The target is a 3-hydroxyacyl-ACP dehydratase FabZ family protein from Bacillus.

Target sequence: MTYHIEAVLPHRHPFLFITEVKKTVDSIKVEGAYQINHDNMYVININGEKQFPSVLVVESLAQLSAFAEESHDNADSQELVFLTGLQDMQFLKPIYAGDLVELKVEIIRRRRGLTLIEGTASVNGDIVVKGHIKTKSS

Starting nanobody, numbered sequentially along the chain: QVQLQESGGGLVQAGGSLRLSCAASGYSISGYGMGWYRQAPGKEREFVAAINIDGNTSYADSVKGRFTISRDNAKNTVYLQMNSLKPEDTAVYYCAAFPLFNSGTSYWGQGTQVTVSS

Predicted structure:
């Protein structure tokens, strides 16, 4: 089934860091992808290589986690969700223009508007970013 | 709440120029990615230009070299300088703000009409 990302998230190109939502499991696990185009505005040239700052994959994982809900029509929700912290976040390998970043998130704990999310991002089967993201709804 | 108000639209001859402004109130835009989008009658809204918080810009291919986005955080305002206008640029132009690492809410202006006559 094709997900309508723009029906769930208010973000738009070029501030949308998800290209595809592949599946959801039990409102807890979500898999998706982000295609980094060669003309992506965040790509920087480092020693002749066009790299995507891997810290921005944290935003990809956070955006993807919104799909760990059963409803996909909450884009006009009045609930605000804030990134409040990172835990054991590792940035393991560079990410390049043209890479397809495969994303996986899992909700580990959800209590009183606080959510702990485990996330991984991979390129060609190699993990490039992994760790935990903490969010708070207001 | 962020409120965005576009201005500077109007009727202009092909080859002419316009400068659009997007004034923000209720919140500083210095922490937001800002963009311009347009919608012609019968078409979907399309991306025109964006500027992130550190000043990097992106443009749709159809406007590269003709349009320039800029921001003035002291005036809480975003601009779109449109040069060498073509009839195909005719549309309602919208300003939008997107926070990173934040709630799922975007902020959009009401739009300003740009009409380019031959």
């Amino acid at each position: 089934m094709t997900y309508h990302i723009e029906a769930v998230l208010p973000h738009r190109h070029p501030f949308l860091f998800i290209t595809e939502v592949k599946k959801t499991v039990d409102s807890i696990k979500v898999e998706g992808a982000y295609q980094i185009n060669h003309d992506n505005m965040y790509v920087i040239n480092i020693n002749g290589e066009k790299q995507f700052p891997s810290v921005l994959v944290v935003e990809s994982l956070a955006q993807l986690s919104a799909f760990a809900e059963e409803s996909h029509d909450n884009a006009d929700s009045q609930e605000l969700v804030f990134l409040t912290g990172l835990q054991d976040m590792q940035f393991l390998k560079p990410i390049y223009a043209g890479d397809l970043v495969e994303l996986k998130v899992e909700i580990i704990r959800r209590r009183r508007g606080l959510t702990l999310i485990e996330g991984t991002a991979s390129v060609n089967g190699d993990i490039v970013v992994k760790g935990h993201i903490k969010t708070k709804s207001s | 709440q962020v409120q965005l108000q576009e201005s500077g639209g109007g009727l202009v001859q092909a080859g002419g120029s316009l400068r659009l402004s997007c004034a923000a109130s209720g919140y500083s835009i210095s922490g937001y990615g800002m963009g311009w989008y347009r919608q012609a009658p019968g078409k979907e809204r399309e991306f025109v230009a964006a500027i992130n918080i550190d000043g990097n810009t992106s443009y749709a291919d159809s406007v590269k070299g003709r349009f320039t986005i800029s921001r003035d955080n002291a005036k809480n305002t975003v601009y779109l300088q449109m040069n060498s206008l073509k009839p195909e640029d005719t549309a309602v132009y919208y300003c939008a703000a997107f926070p990173l690492f934040n709630s799922g809410t975007s902020y959009w202006g009401q739009g300003t009409q740009v009409t380019v006559s031959s």

All structures and binding changes described here were predicted, not measured.

## Mutant 1: G33Y + S103G

Applied to the starting sequence, G33Y + S103G was predicted to strongly disfavor binding. G33 in CDR1 had grazed target F15, and S103 in CDR3 had brushed target H11, V81 and F82. The mutant could not be placed reliably, so crowding by tyrosine or a loop loosened by glycine are only possibilities.

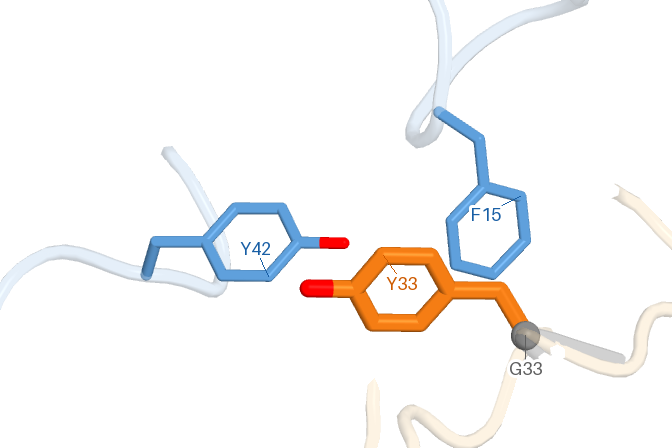
G33Y laid onto the parent's pose near target F15 and Y42, with the old residue gray, the new one orange and target residues blue. Throughout, dashed lines are the polar contacts of just the one model drawn; a bond that most other predictions lack is treated as absent in the text.

## Mutant 2: N52W + N56L + F101Y

Swapped into the parent sequence, N52W + N56L + F101Y impaired predicted binding. In CDR2, N52 had rested on target M41 and Y42, with N56 just reaching M41, while CDR3's F101 lay against target E59. Two polar side chains became hydrophobic, but with no dependable pose the cause stayed unclear.

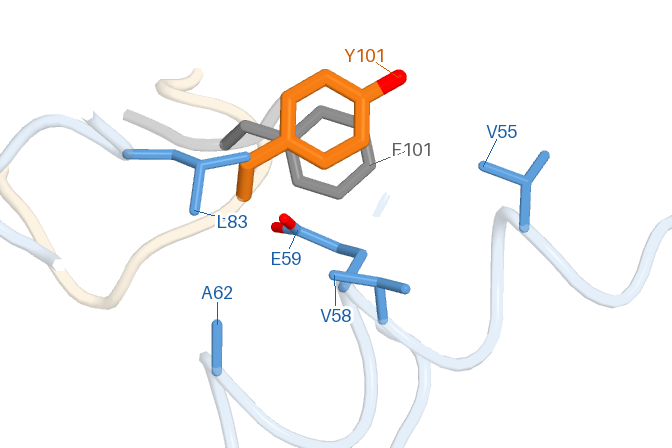
F101Y with target V55, V58, E59, A62 and L83.

## Mutant 3: G104L + S106G

Computed against the parent sequence, G104L + S106G was positive for binding. G104 had only skimmed target P10 and H11, whereas leucine packed against helical A62 and Q63 and strand residue V81. Binder L104 and N102 formed backbone hydrogen bonds with target V81 and L83, respectively.

Position 106 loosened its contact with target P10, and target R12 exchanged binder F98 for framework Y37 and W108. Anchoring CDR3 along the strand probably outweighed the losses. This became the parent sequence.

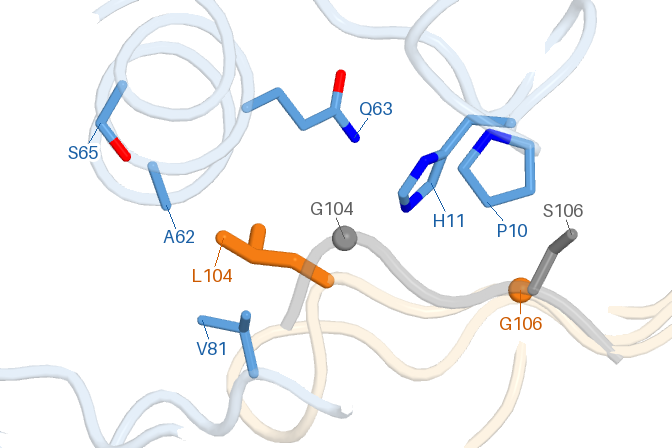
G104L + S106G, with the old binder laid onto the new pose, near target P10, H11, A62, Q63 and V81.

## Mutant 4: I51T + F98V

With I51T + F98V in place, the binder was predicted to fall far short of the parent sequence. CDR2's I51 had been marginal to the interface, but CDR3's F98 had covered target P10, H11 and F15. No trustworthy complex emerged. Valine may be too small to span that loop, or threonine may have weakened the nanobody's core.

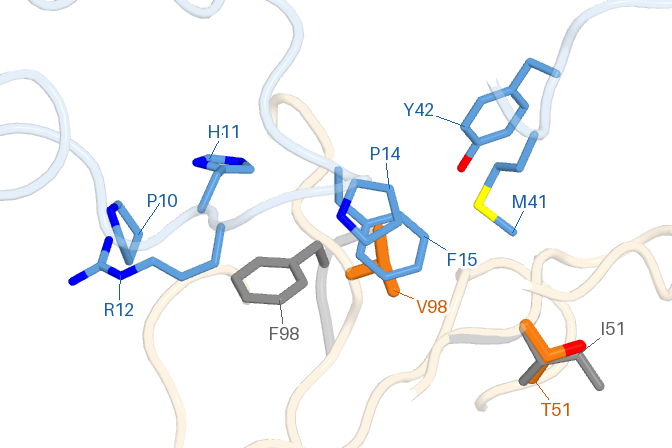
F98V + I51T laid onto the parent's pose near target P10, H11, F15 and M41.

## Mutant 5: G33D + F98Y + F101Y

Once G33D + F98Y + F101Y was introduced, the modelled interaction weakened. D33 packed on target F15 and Y42 and hydrogen-bonded to the latter, and Y98 traded packing on target P10 for a hydrogen bond to its backbone.

However, F101 had by now engaged target V55, L56, V58, E59 and L83, with a backbone hydrogen bond to E59, and Y101 kept only V55 and L56. Binder L100 also lost target E59, and binder E44 came near the like-charged target E6. The new hydrogen bonds apparently could not compensate.

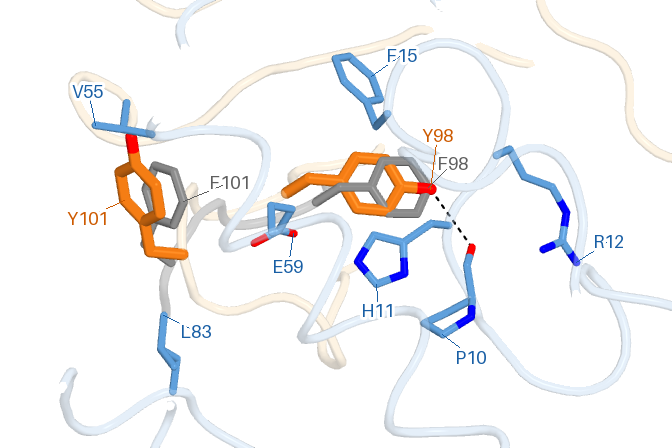
F101Y + F98Y with target P10, H11, F15, V55, E59 and L83.

## Mutant 6: I51L + F98E

One would expect the I51L + F98E mutant to bind much more weakly than the parent sequence. Its position on the target was uncertain. The change at 51 was conservative, so the likelier cause was a carboxylate replacing the ring that had lain on target P10, H11 and F15.

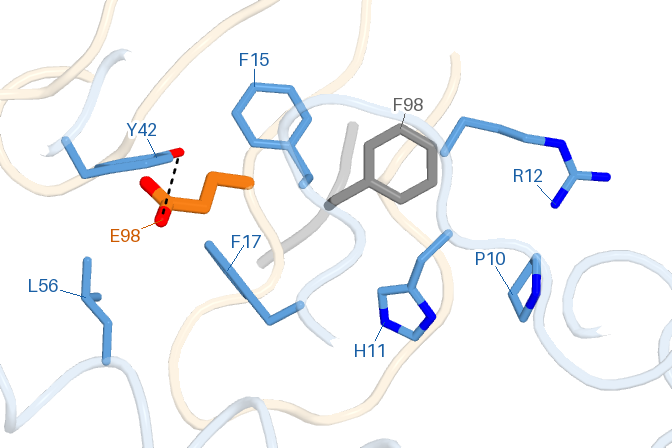
F98E with target P10, H11, R12 and F15.

## Mutant 7: G33D + L104G + T105G

Applied to the parent sequence, G33D + L104G + T105G heavily disfavored predicted binding. D33 again hydrogen-bonded to target Y42, but the glycines gave up L104's packing on target A62, Q63 and V81 and T105's on target L80. Both backbone hydrogen bonds to the strand disappeared, binder F98 left target H11, and the pose shifted. This suggests that side chains here help hold the backbone pairing in place.

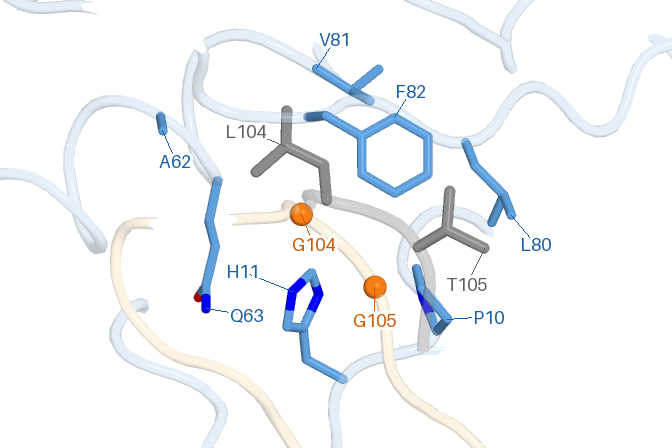
L104G + T105G with target A62, Q63, L80, V81 and F82.

## Mutant 8: G33M + S103L

The G33M + S103L change, swapped into the parent sequence, severely impaired computed binding and left no credible pose. Binder G33 had sat at the edge of target F15, and S103 against target F82, between the two residues bonded to the strand. Either site may have lacked room for a long hydrophobic side chain.

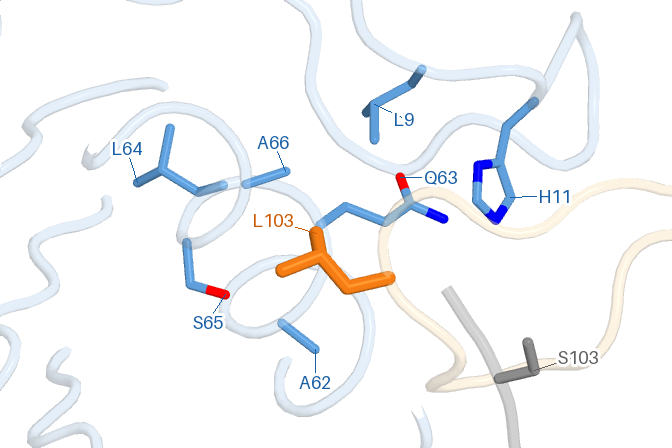
S103L laid onto the parent's pose near target H11, A62, Q63 and S65.

## Mutant 9: N56D + S103D

The computed outcome for N56D + S103D was strongly negative relative to the parent sequence. Binder N56 had hydrogen-bonded to the backbone of target M41, and aspartate lacks its amide donor. The other aspartate put a charge where serine had met target F82. Both are plausible penalties, though the complex was too uncertain to confirm either.

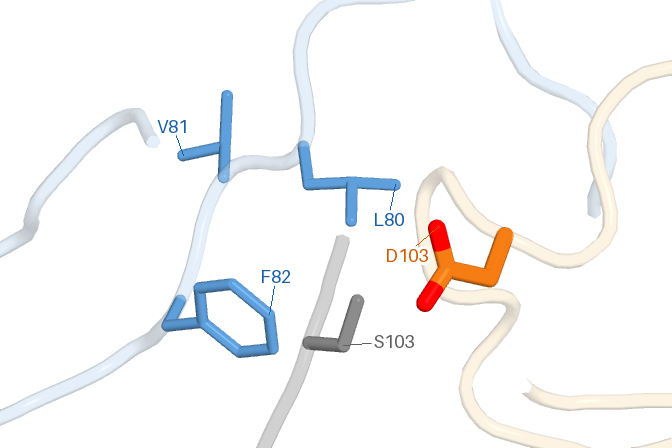
S103D laid onto the parent's pose beside target L80, V81 and F82.

## Mutant 10: M34Y + F98T + F101W

Carrying M34Y + F98T + F101W, the binder greatly underperformed the parent sequence in the prediction and found no reliable placement. Threonine removed the ring from target P10, H11 and F15, and tryptophan added bulk where F101 had fitted against the target's V55–E59 helix. CDR1's M34 had hardly reached the target and usually points inward, so tyrosine may have strained the fold.

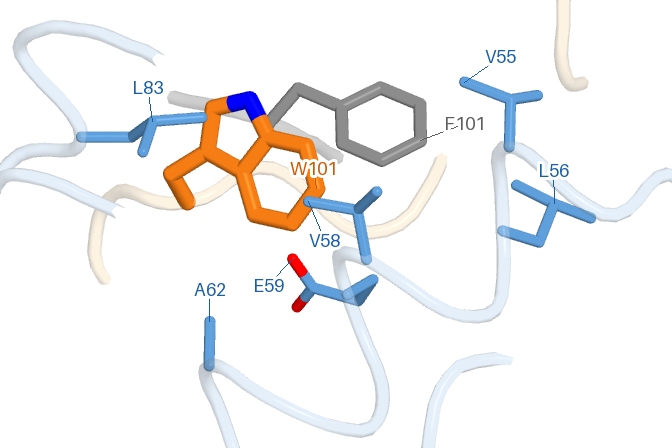
F101W with target V55, L56, V58, E59 and L83.

## Mutant 11: F98Y + F101Q + L104A

After F98Y + F101Q + L104A was introduced, the predicted interaction weakened sharply, with no well-defined pose. F98Y had been compatible with a pose in mutant 5. Suspicion therefore falls more on polar glutamine facing target V55, L56 and V58, and on alanine being too short to replace leucine against target A62, Q63 and V81.

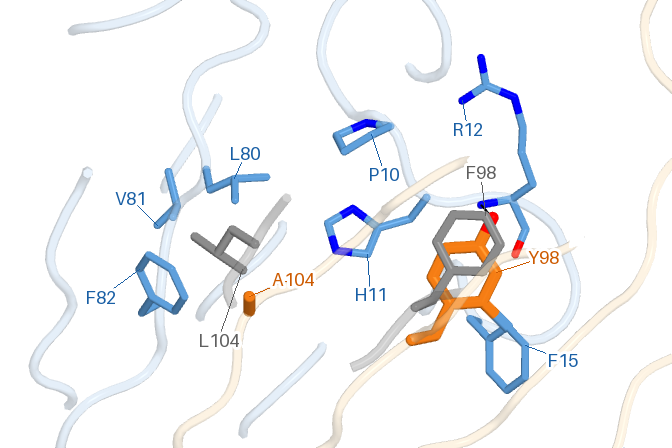
F98Y + L104A with target P10, H11, F15 and V81.

## Mutant 12: L100W + S103K

The L100W + S103K mutant would be expected to bind far less tightly than the parent sequence. Binder L100 had nestled against target F17 and E59, and S103 against F82. Both replacements were much larger and may have crowded CDR3, but the modelled arrangement was unreliable.

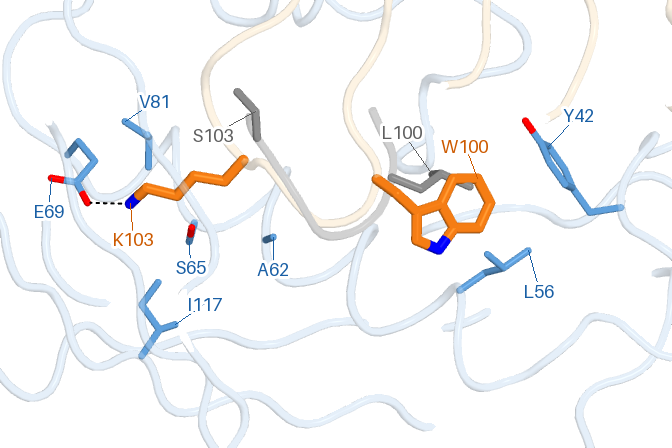
L100W + S103K with target Y42, L56, A62, S65 and V81.

## Mutant 13: N56G + F98Y + F101T

In the parent sequence, N56G + F98Y + F101T was predicted to be highly unfavorable for binding. No convincing complex formed. Alongside the added hydroxyl at 98, glycine removed a side chain that had bonded to target M41, and threonine offered the target's V55–E59 helix far less hydrophobic surface, so contact was probably lost in both loops.

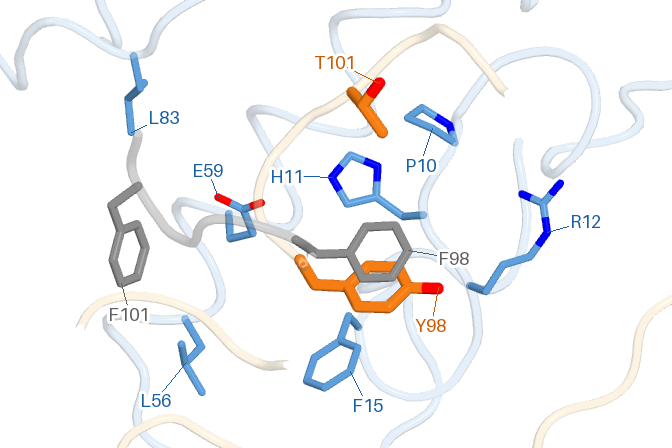
F101T + F98Y laid onto the parent's pose near target P10, H11, F15, L56 and E59.

## Mutant 14: F101L + N102A + T105F

Swapped into the parent sequence, F101L + N102A + T105F boosted predicted binding. L101 packed less widely than phenylalanine but retained target V58 and E59 and the backbone hydrogen bond to E59. A102 kept the bond to target L83, which needs only the backbone.

Where threonine had met just target L80, F105 covered L80, V81 and F82, a plausible source of the gain. Binder L100 also reached target F15 and L104 reached L83, although N52 slipped off Y42. All three edits were carried forward.

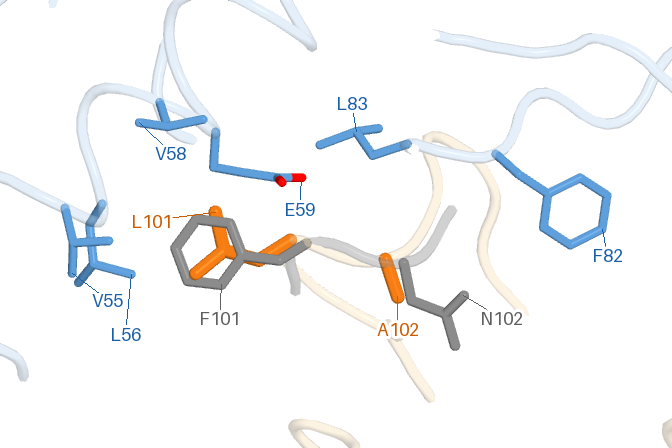
F101L + N102A with target V55, L56, V58, E59 and L83.

## Mutant 15: G33A + P99R + L100I

Computed against the new parent sequence, G33A + P99R + L100I came out positive for binding. A33's methyl group settled on target F15, and I100 added target Y42 to leucine's F15, F17 and E59. Binder N52 regained Y42 and hydrogen-bonded to it, while S103 lost target F82.

Neither proline nor arginine at 99 touched the target steadily, so contacts do not explain that edit's role. A closer fit around the target's aromatic rings probably helped, and this mutant became the parent sequence.

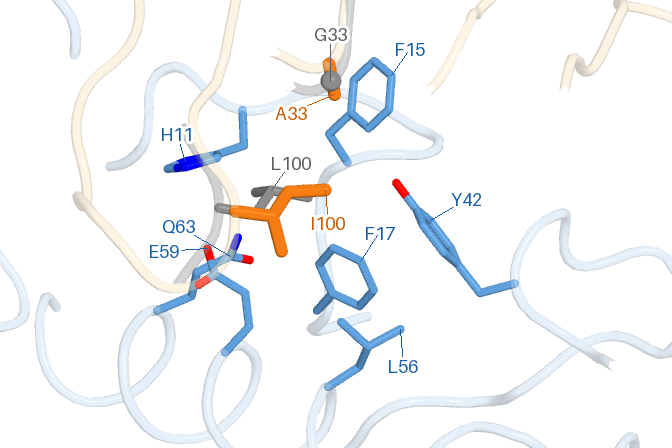
L100I + G33A with target F15, F17, Y42 and E59.

## Mutant 16: I100L + A102L + F105L

With I100L + A102L + F105L in place, the binder was predicted to underperform the parent sequence. L100 lost target Y42, L105 lost target V81, and L102 merely preserved the backbone bond to target L83. Binder S103 recovered target F82, but L101 lost V55 and L104 lost L83. The leucines apparently fitted these surfaces less well, and the parent sequence was kept.

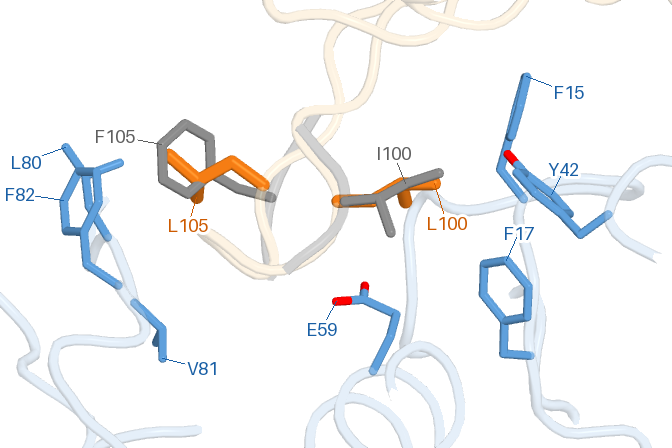
I100L + F105L with target F15, F17, Y42, L80, V81 and F82.

## What the target wants

The best design was mutant 15, which combined G33A + P99R + L100I + F101L + N102A + G104L + T105F + S106G. It had a confidently modelled interface and was predicted to bind far better than the starting nanobody.

Final sequence: QVQLQESGGGLVQAGGSLRLSCAASGYSISGYAMGWYRQAPGKEREFVAAINIDGNTSYADSVKGRFTISRDNAKNTVYLQMNSLKPEDTAVYYCAAFRILASLFGYWGQGTQVTVSS

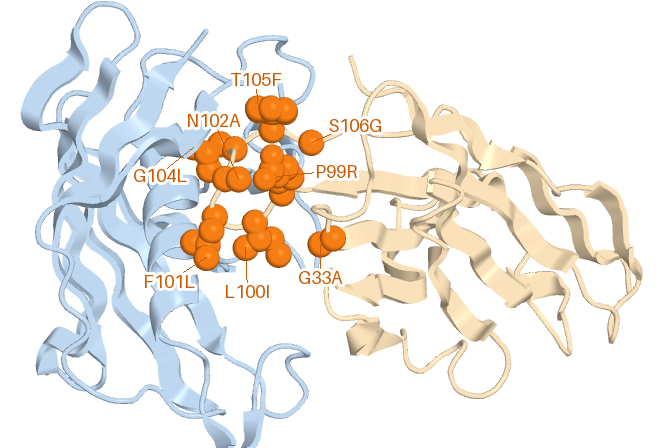
The final complex, with the target pale blue, the binder pale orange and side chains changed from the start as orange spheres.

The predictions favor a hydrophobic CDR3 paired with the target's strand, through backbone hydrogen bonds from binder 102 to L83 and from 104 to V81. Around that pairing, they favor leucine at 104 against target A62, Q63 and V81, phenylalanine at 105 over target L80–F82, and leucine or phenylalanine at 101 on the V55–E59 helix.

On the target's loops, they favor binder F98 across P10, H11 and F15, a small alanine at 33 on F15, and isoleucine at 100 reaching F15, F17 and Y42. Binder N52 and N56 supply hydrogen bonds to target Y42 and M41, while framework Y37, F47 and W108 cover the target's P10–P14 stretch.

Because edits always came in groups, these preferences are inferences. The predictions argue against replacing binder F98 or S103, adding bulk at 33, placing polar residues or tryptophan at 101, shrinking 104 or 105, and trading hydrophobic packing for an extra hydrogen bond.